User: What is the target, and where does the binder sit on it?

Target: MSVFPIGTVAAVCHAANRALQTAIGDPRPSADIPEPWERAATEASIRAVLAGATPEELHDAWCALKVDDGWRYGPRRDPVTRTHPCLVPYDDLPEAERRKDALFHAIVRVLAGP

Starting nanobody: QVQLVESGGGLVQAGDSLRLSCAASGRTGSNYSMGWFRQALGKEREFVAVINWKDGTTYYTDSVKGRFTISRDNAKNTVYLQMNSLKPEDTAVYYCARLPSGITNEARFLRAVAYWGQGTQVTVSS

In silico complex, binder last:
């Protein structure tokens, strides 16, 4: 399997997510250029996938980090109040969010996997 | 939509036992945690017990250890709280809760709750 630099894989994942957001009419799509913290988070997720993390485990880890950073569940994503609609158990995620996770895993396995 | 329905509350005497039940409706699966929280009149809601649905790991606040037992029935999608040796200090509204399973720090359980039940009153008279 070919191996691309982790930063290249992260850029592909970001672009693919943006394309999906546009296709499904997401009202708050990610920016064209990710913030440094977004890139760092994506690269950490790629490393976790390569270490064998399942979509459930990635989601659980993301929730733990958000809760530690003061976030809680809310029906709308709001950085001011630190609320996020995906701060729910993995089995309770909306199907659209699970599809984003599946896409992410597929890209990582092809571009960065063995 | 996840819906949580508590039952089993009531008025009892100090030293008595009660068993609370919480049936979850909606989606099934095992990658979540369920728990019980309580709120006494005039106080903040506090963590009582949490169980990780998949692996069965349990957590208890110190004041209930040895007296309360959280358990689950996967087939019924129901979580239970067996409350033994009840004290007047246990008087509160008890809320069933559902939260992500990756939360293992007890200080974070309350903030991590995604869904609450409506609550059931437990009153322990002296």
């Amino acid at each position: 399997m070919s191996v691309f630099p982790i930063g290249t894989v992260a850029a592909v994942c970001h672009a693919a997510n943006r394309a999906l957001q546009t296709a499904i009419g997401d009202p708050r799509p990610s920016a064209d250029i990710p913030e440094p913290w977004e890139r760092a988070a994506t690269e950490a997720s790629i490393r976790a996938v390569l270490a064998g993390a399942t979509p459930e485990e990635l989601h659980d880890a993301w929730c733990a980090l958000k809760v530690d950073d003061g976030w809680r569940y809310g029906p709308r994503r709001d950085p001011v109040t630190r609320t996020h609609p995906c701060l729910v158990p993995y089995d309770d995620l909306p199907e659209a969010e699970r599809r984003k996770d599946a896409l992410f895993h597929a890209i990582v396995r092809v571009l960065a996997g063995p | 939509q996840v819906q949580l329905v508590e039952s089993g509350g009531g008025l009892v005497q100090a030293g008595d036992s009660l068993r609370l039940s919480c049936a979850a409706s909606g989606r099934t699966g095992s990658n979540y945690s369920m728990g019980w929280f309580r709120q006494a009149l005039g106080k903040e809601r506090e963590f009582v017990a949490v169980i990780n649905w998949k692996d069965g790991t349990t957590y208890y606040t110190d004041s209930v250890k040895g007296r309360f037992t959280i358990s689950r029935d996967n087939a019924k999608n129901t979580v239970y709280l067996q409350m033994n040796s009840l004290k007047p200090e246990d008087t509160a509204v008890y809320y069933c809760a559902r939260l992500p399973s990756g939360i293992t720090n007890e200080a974070r359980f309350l903030r991590a709750v995604a869904y609450w039940g409506q609550g059931t009153q437990v009153t322990v008279s002296s």

Model: The target comes from a Catenuloplanes protein containing a ryanodine receptor Ryr domain. Its site combines acidic residues (E56, D60, D68, D91, D92) with nonpolar ones (C63, A64, V67, V88, P89). The nanobody, numbered sequentially along its chain, sets CDR1 mainly against target D91 and lays CDR3 across the nonpolar patch. All structures and binding changes here are computed, and no measurement confirms them.

User: What does L99->Y in the binder's CDR3 do?

Model: It is expected to hurt. L99 only grazes target P89, and with tyrosine the complex cannot be modelled reliably. So slight a contact does not explain the loss.

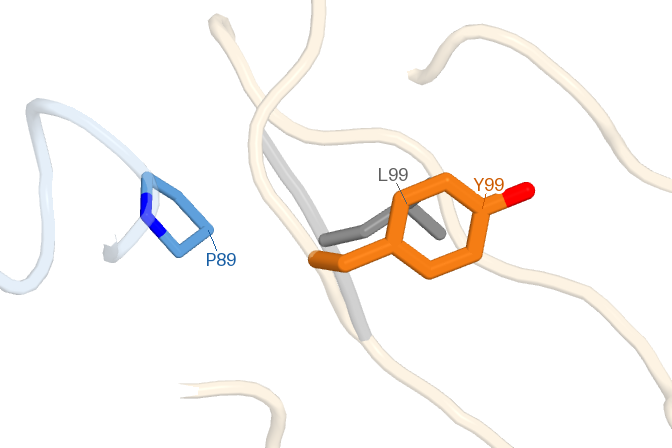
L99->Y near target P89, with the old side chain gray, the new one orange and target residues blue. Here and below, any dashes link polar atoms that lie close in one sampled model; the text goes by what most predictions agree on, which may be fewer bonds.

User: How about R98->L, also in CDR3?

Model: Predicted binding is weaker than for the starting design. Binder R98 forms a salt bridge with target D92, which uncharged leucine cannot make. The mutant's pose is uncertain, but the missing charge is a likely cause.

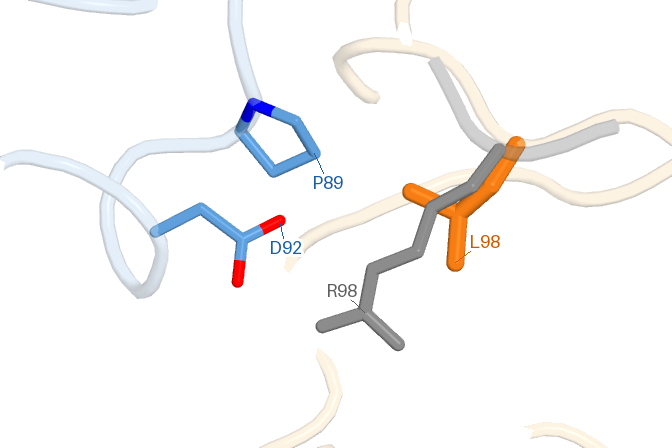
Binder R98->L with target P89 and D92.

User: And S30->N + Y32->N + L99->R?

Model: This mutant is expected to be a weaker binder. In CDR1, the S30 backbone hydrogen-bonds to target D91, while Y32 rests against target P89, which L99 brushes. No clear pose emerges afterward. Losing the aromatic ring beside proline may matter, though no replacement is isolated.

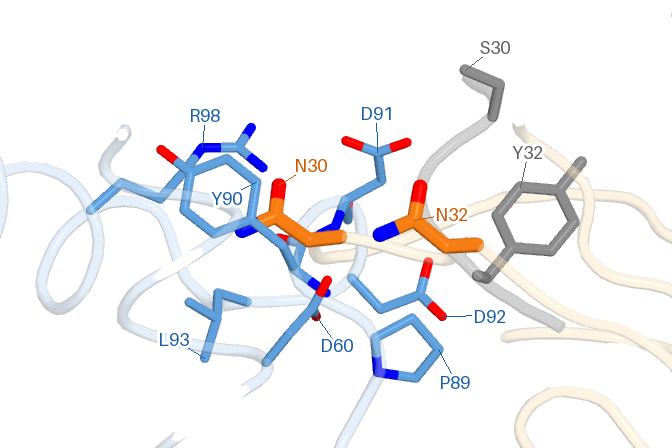
Y32->N and S30->N near target P89, D91 and D92.

User: What happens with N31->R + R98->K + S101->A?

Model: It is predicted to bind more tightly and becomes the running best. In CDR1, R31 keeps asparagine's contact with target E56 and trades a backbone hydrogen bond to target D91 for a salt bridge with target D60. A101 gives up serine's hydrogen bond to that same D60. K98 keeps the bridge to target D92 and also lies against target P89. Extra positive charge plausibly suits this acidic surface, but the replacements share the credit.

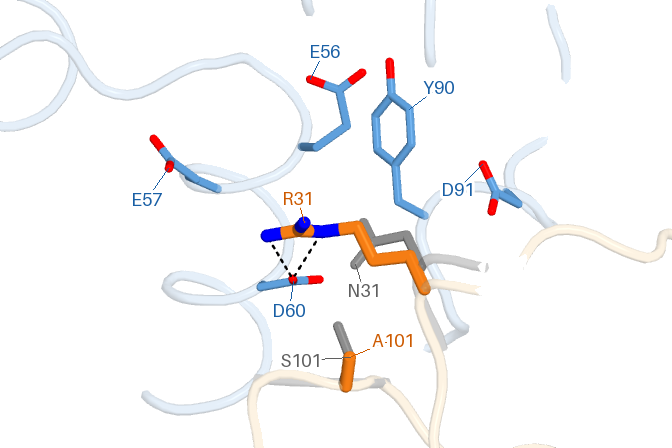
N31->R and S101->A with target E56, D60 and D91.

User: What does A112->T do to that design?

Model: Predicted binding is much weaker. This CDR3 alanine nestles against target V67, and the mutant has no dependable pose. A branched, polar side chain may fit poorly beside the valine.

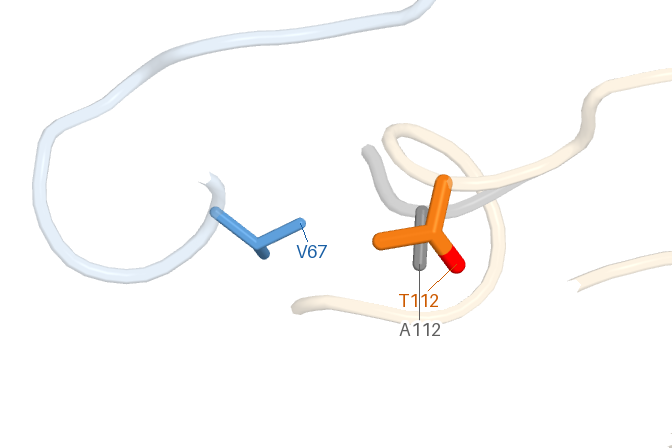
A112->T beside target V67.

User: And L99->G + A101->S + A112->L?

Model: Together they are expected to hurt badly, leaving the binder's placement unclear. Beforehand, L99 and A101 lightly touch target P89 and D60, respectively, and A112 meets target V67. Crowding at 112 would fit the threonine result, but glycine could also loosen CDR3.

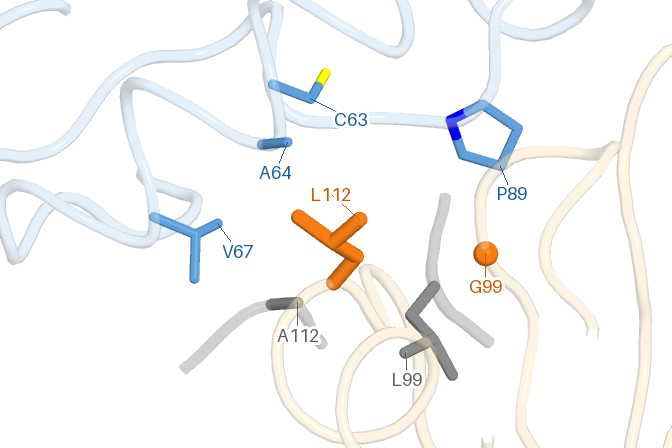
A112->L and L99->G near target V67 and P89.

User: How does G29->D + G102->I + R111->Q + Y115->P fare?

Model: It is predicted to bind far more weakly, with no trustworthy pose. In the running best, CDR3's R111 hydrogen-bonds to the target V67 backbone and stretches along target G70, W71 and R72, while Y115 covers target V88 and D92. Both large side chains go. The glycines make only glancing contacts, but aspartate at 29 might be repelled by target D91.

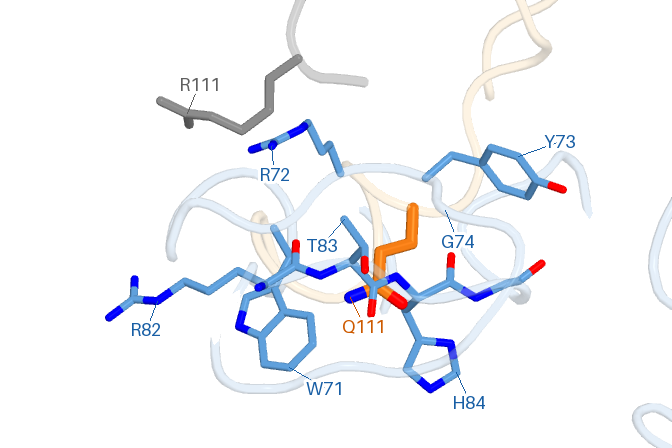
R111->Q near target W71, R72 and Y73.

User: What about G29->Y + L99->V + I103->M + A114->V?

Model: This is expected to be a much weaker binder. In CDR3, I103 fits against target A64 and V67, and A114 against target V88; G29 and L99 are marginal contacts. The replacements may spoil that nonpolar fit, but without a settled pose the cause stays open.

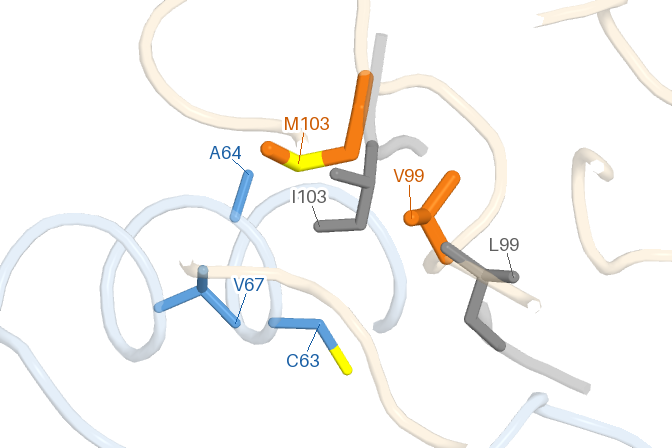
I103->M and L99->V near target C63, A64 and V67.

User: And G29->N + R31->M + L99->I + Y115->W?

Model: Predicted binding is far weaker, and the new contacts cannot be read reliably. Methionine cannot reproduce R31's salt bridge with target D60, and tryptophan puts a larger ring where Y115 meets target V88 and D92. Either could contribute, as could the other replacements.

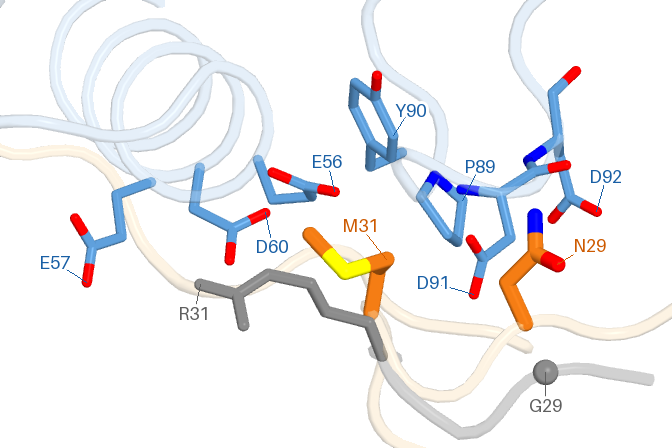
R31->M and G29->N near target E56, D60 and D91.

User: What does V113->T in CDR3 do?

Model: It is expected to hurt greatly. V113 just skims target Y73, and the mutant has no well-defined pose. Threonine is similar in shape but more polar; the contacts do not account for so large an effect.

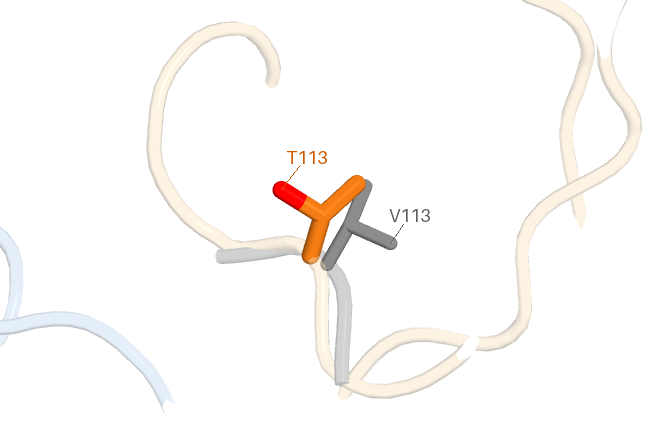
V113->T, with no target residue close enough to be drawn.

User: How about L99->I + P100->S + R111->F?

Model: The mutant is predicted to bind much more weakly and cannot be placed with confidence. CDR3's P100 normally sits among target C63, V88 and P89, where serine would be more polar and flexible. Phenylalanine also lacks the groups arginine can use to bond to the target V67 backbone. These possible costs cannot be separated from that of changing L99.

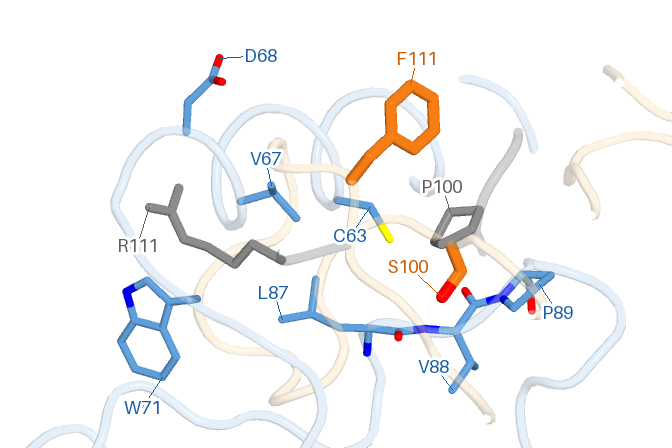
R111->F and P100->S near target C63, V67, V88 and P89.

User: And G102->A in CDR3?

Model: Predicted binding is much weaker. Glycine lightly touches target D60 and A64, whereas alanine presses against that aspartate. The added contact does not explain the drop.

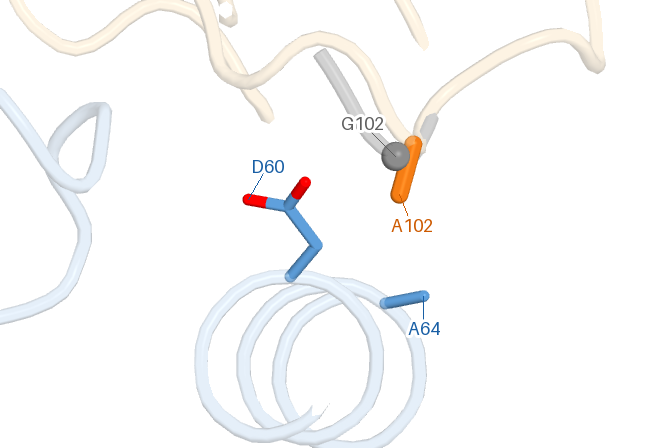
G102->A with target D60 and A64.

User: What comes of R27->E + R31->H + Y32->R + P100->F?

Model: It is expected to be a far weaker binder, with an unresolved pose. In the running best, CDR1's R27 hydrogen-bonds to the target D91 backbone, R31 pairs with target D60, and Y32 and P100 both meet target P89. Removing both arginines, adding an acid and reshaping the contacts around the proline could each be costly.

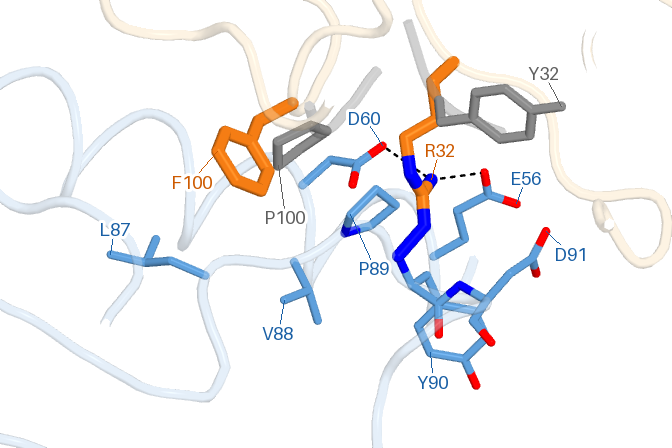
P100->F and Y32->R near target V88, P89 and Y90.

User: What about G102->L?

Model: It is expected to help, and this mutant becomes the running best. Where glycine makes little contact, leucine lies along target E56, E57 and D60, and its backbone hydrogen-bonds to that aspartate. Elsewhere, binder R27 gains a hydrogen bond to the target D92 backbone, and the S30 backbone bonds to target D91. R31 loses its bridge to target D60, while P100 and I103 lose contact with target V88 and V67, respectively. Leucine may reach far enough to cover the carbon portions of the acidic side chains, which alanine cannot.

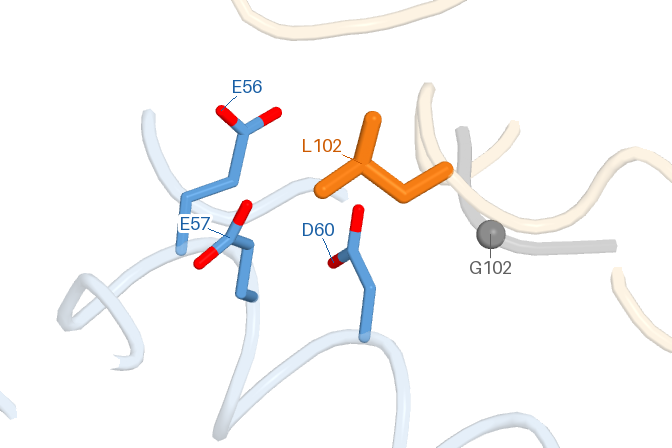
G102->L with target E56, E57 and D60.

User: And T28->V + P100->Y + I103->L + Y115->M?

Model: Predicted binding is far weaker, and no convincing pose remains. T28 is peripheral, near target D91, but P100 meets target C63 and P89, I103 target C63 and A64, and Y115 target V88 and D92. Reshaping all of these may disrupt their fit, though none can be blamed alone.

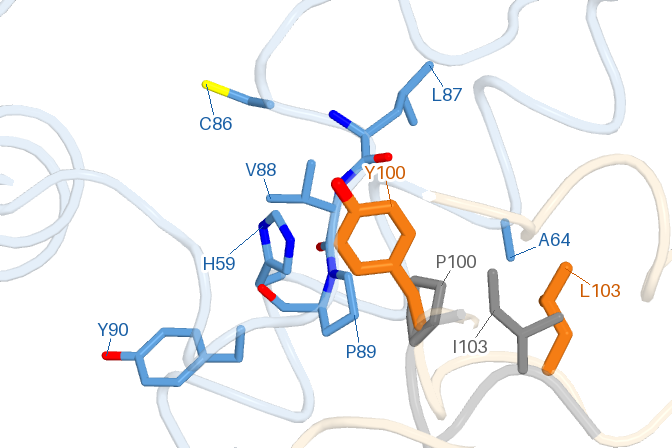
P100->Y and I103->L near target A64, V88 and P89.

User: What does A114->P do?

Model: It is expected to hurt severely. A114 leans on target V88, and the proline mutant's position is uncertain. Proline restricts the backbone and removes its amide hydrogen, which may distort this end of CDR3.

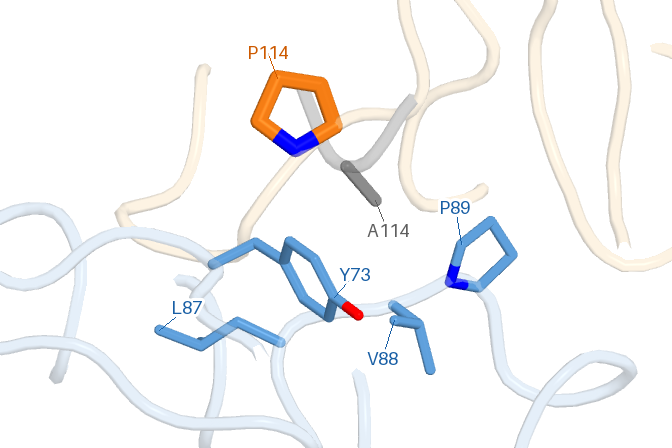
A114->P near target Y73, V88 and P89.

User: How does T28->H + S30->H + D55->T + K98->R fare?

Model: It is predicted to bind more tightly and becomes the running best. H28 loses threonine's faint touch on target D91, while H30 keeps the backbone hydrogen bond to it. Position 55, in CDR2, makes no lasting contact either way. The restored binder R98 keeps the bridge to target D92 without lysine's contact with target P89. These contacts do not explain the gain, though removing an acid might suit the negative site.

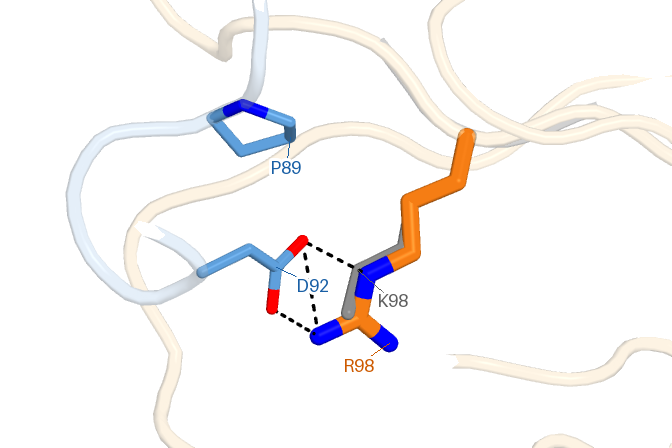
Binder K98->R with target P89 and D92.

User: Which design is best overall?

Model: That last mutant, which differs from the start by T28->H + S30->H + N31->R + D55->T + S101->A + G102->L. Its predicted binding is much stronger than the starting design's, with moderate confidence in the interface.

Final nanobody: QVQLVESGGGLVQAGDSLRLSCAASGRHGHRYSMGWFRQALGKEREFVAVINWKTGTTYYTDSVKGRFTISRDNAKNTVYLQMNSLKPEDTAVYYCARLPALITNEARFLRAVAYWGQGTQVTVSS

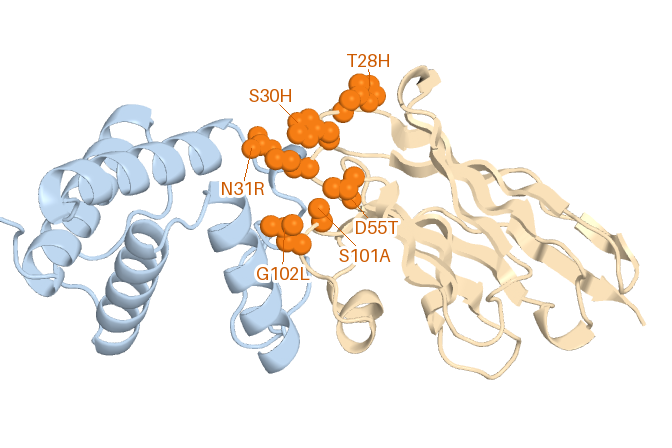
The final complex, with the target pale blue, the binder pale orange and side chains that differ from the start as orange spheres.

User: So what does this target want from a binder?

Model: The predictions favor positive side chains facing its acids: arginine or lysine at binder 98 for target D92, and R31, which finally pairs with target D91. Binder R108 bridges to target D68, although no mutant tests it. Leucine is favored at 102, along target E56, E57 and D60.

The nonpolar patch appears to suit binder Y32, P100, I103, A114 and Y115, with R111 lying over target V67 and G70, though most of these change only in combinations. The predictions argue against binder L99->Y, R98->L, G102->A, A112->T, V113->T and A114->P. Even a CDR3 residue that scarcely meets the target is not necessarily free to change.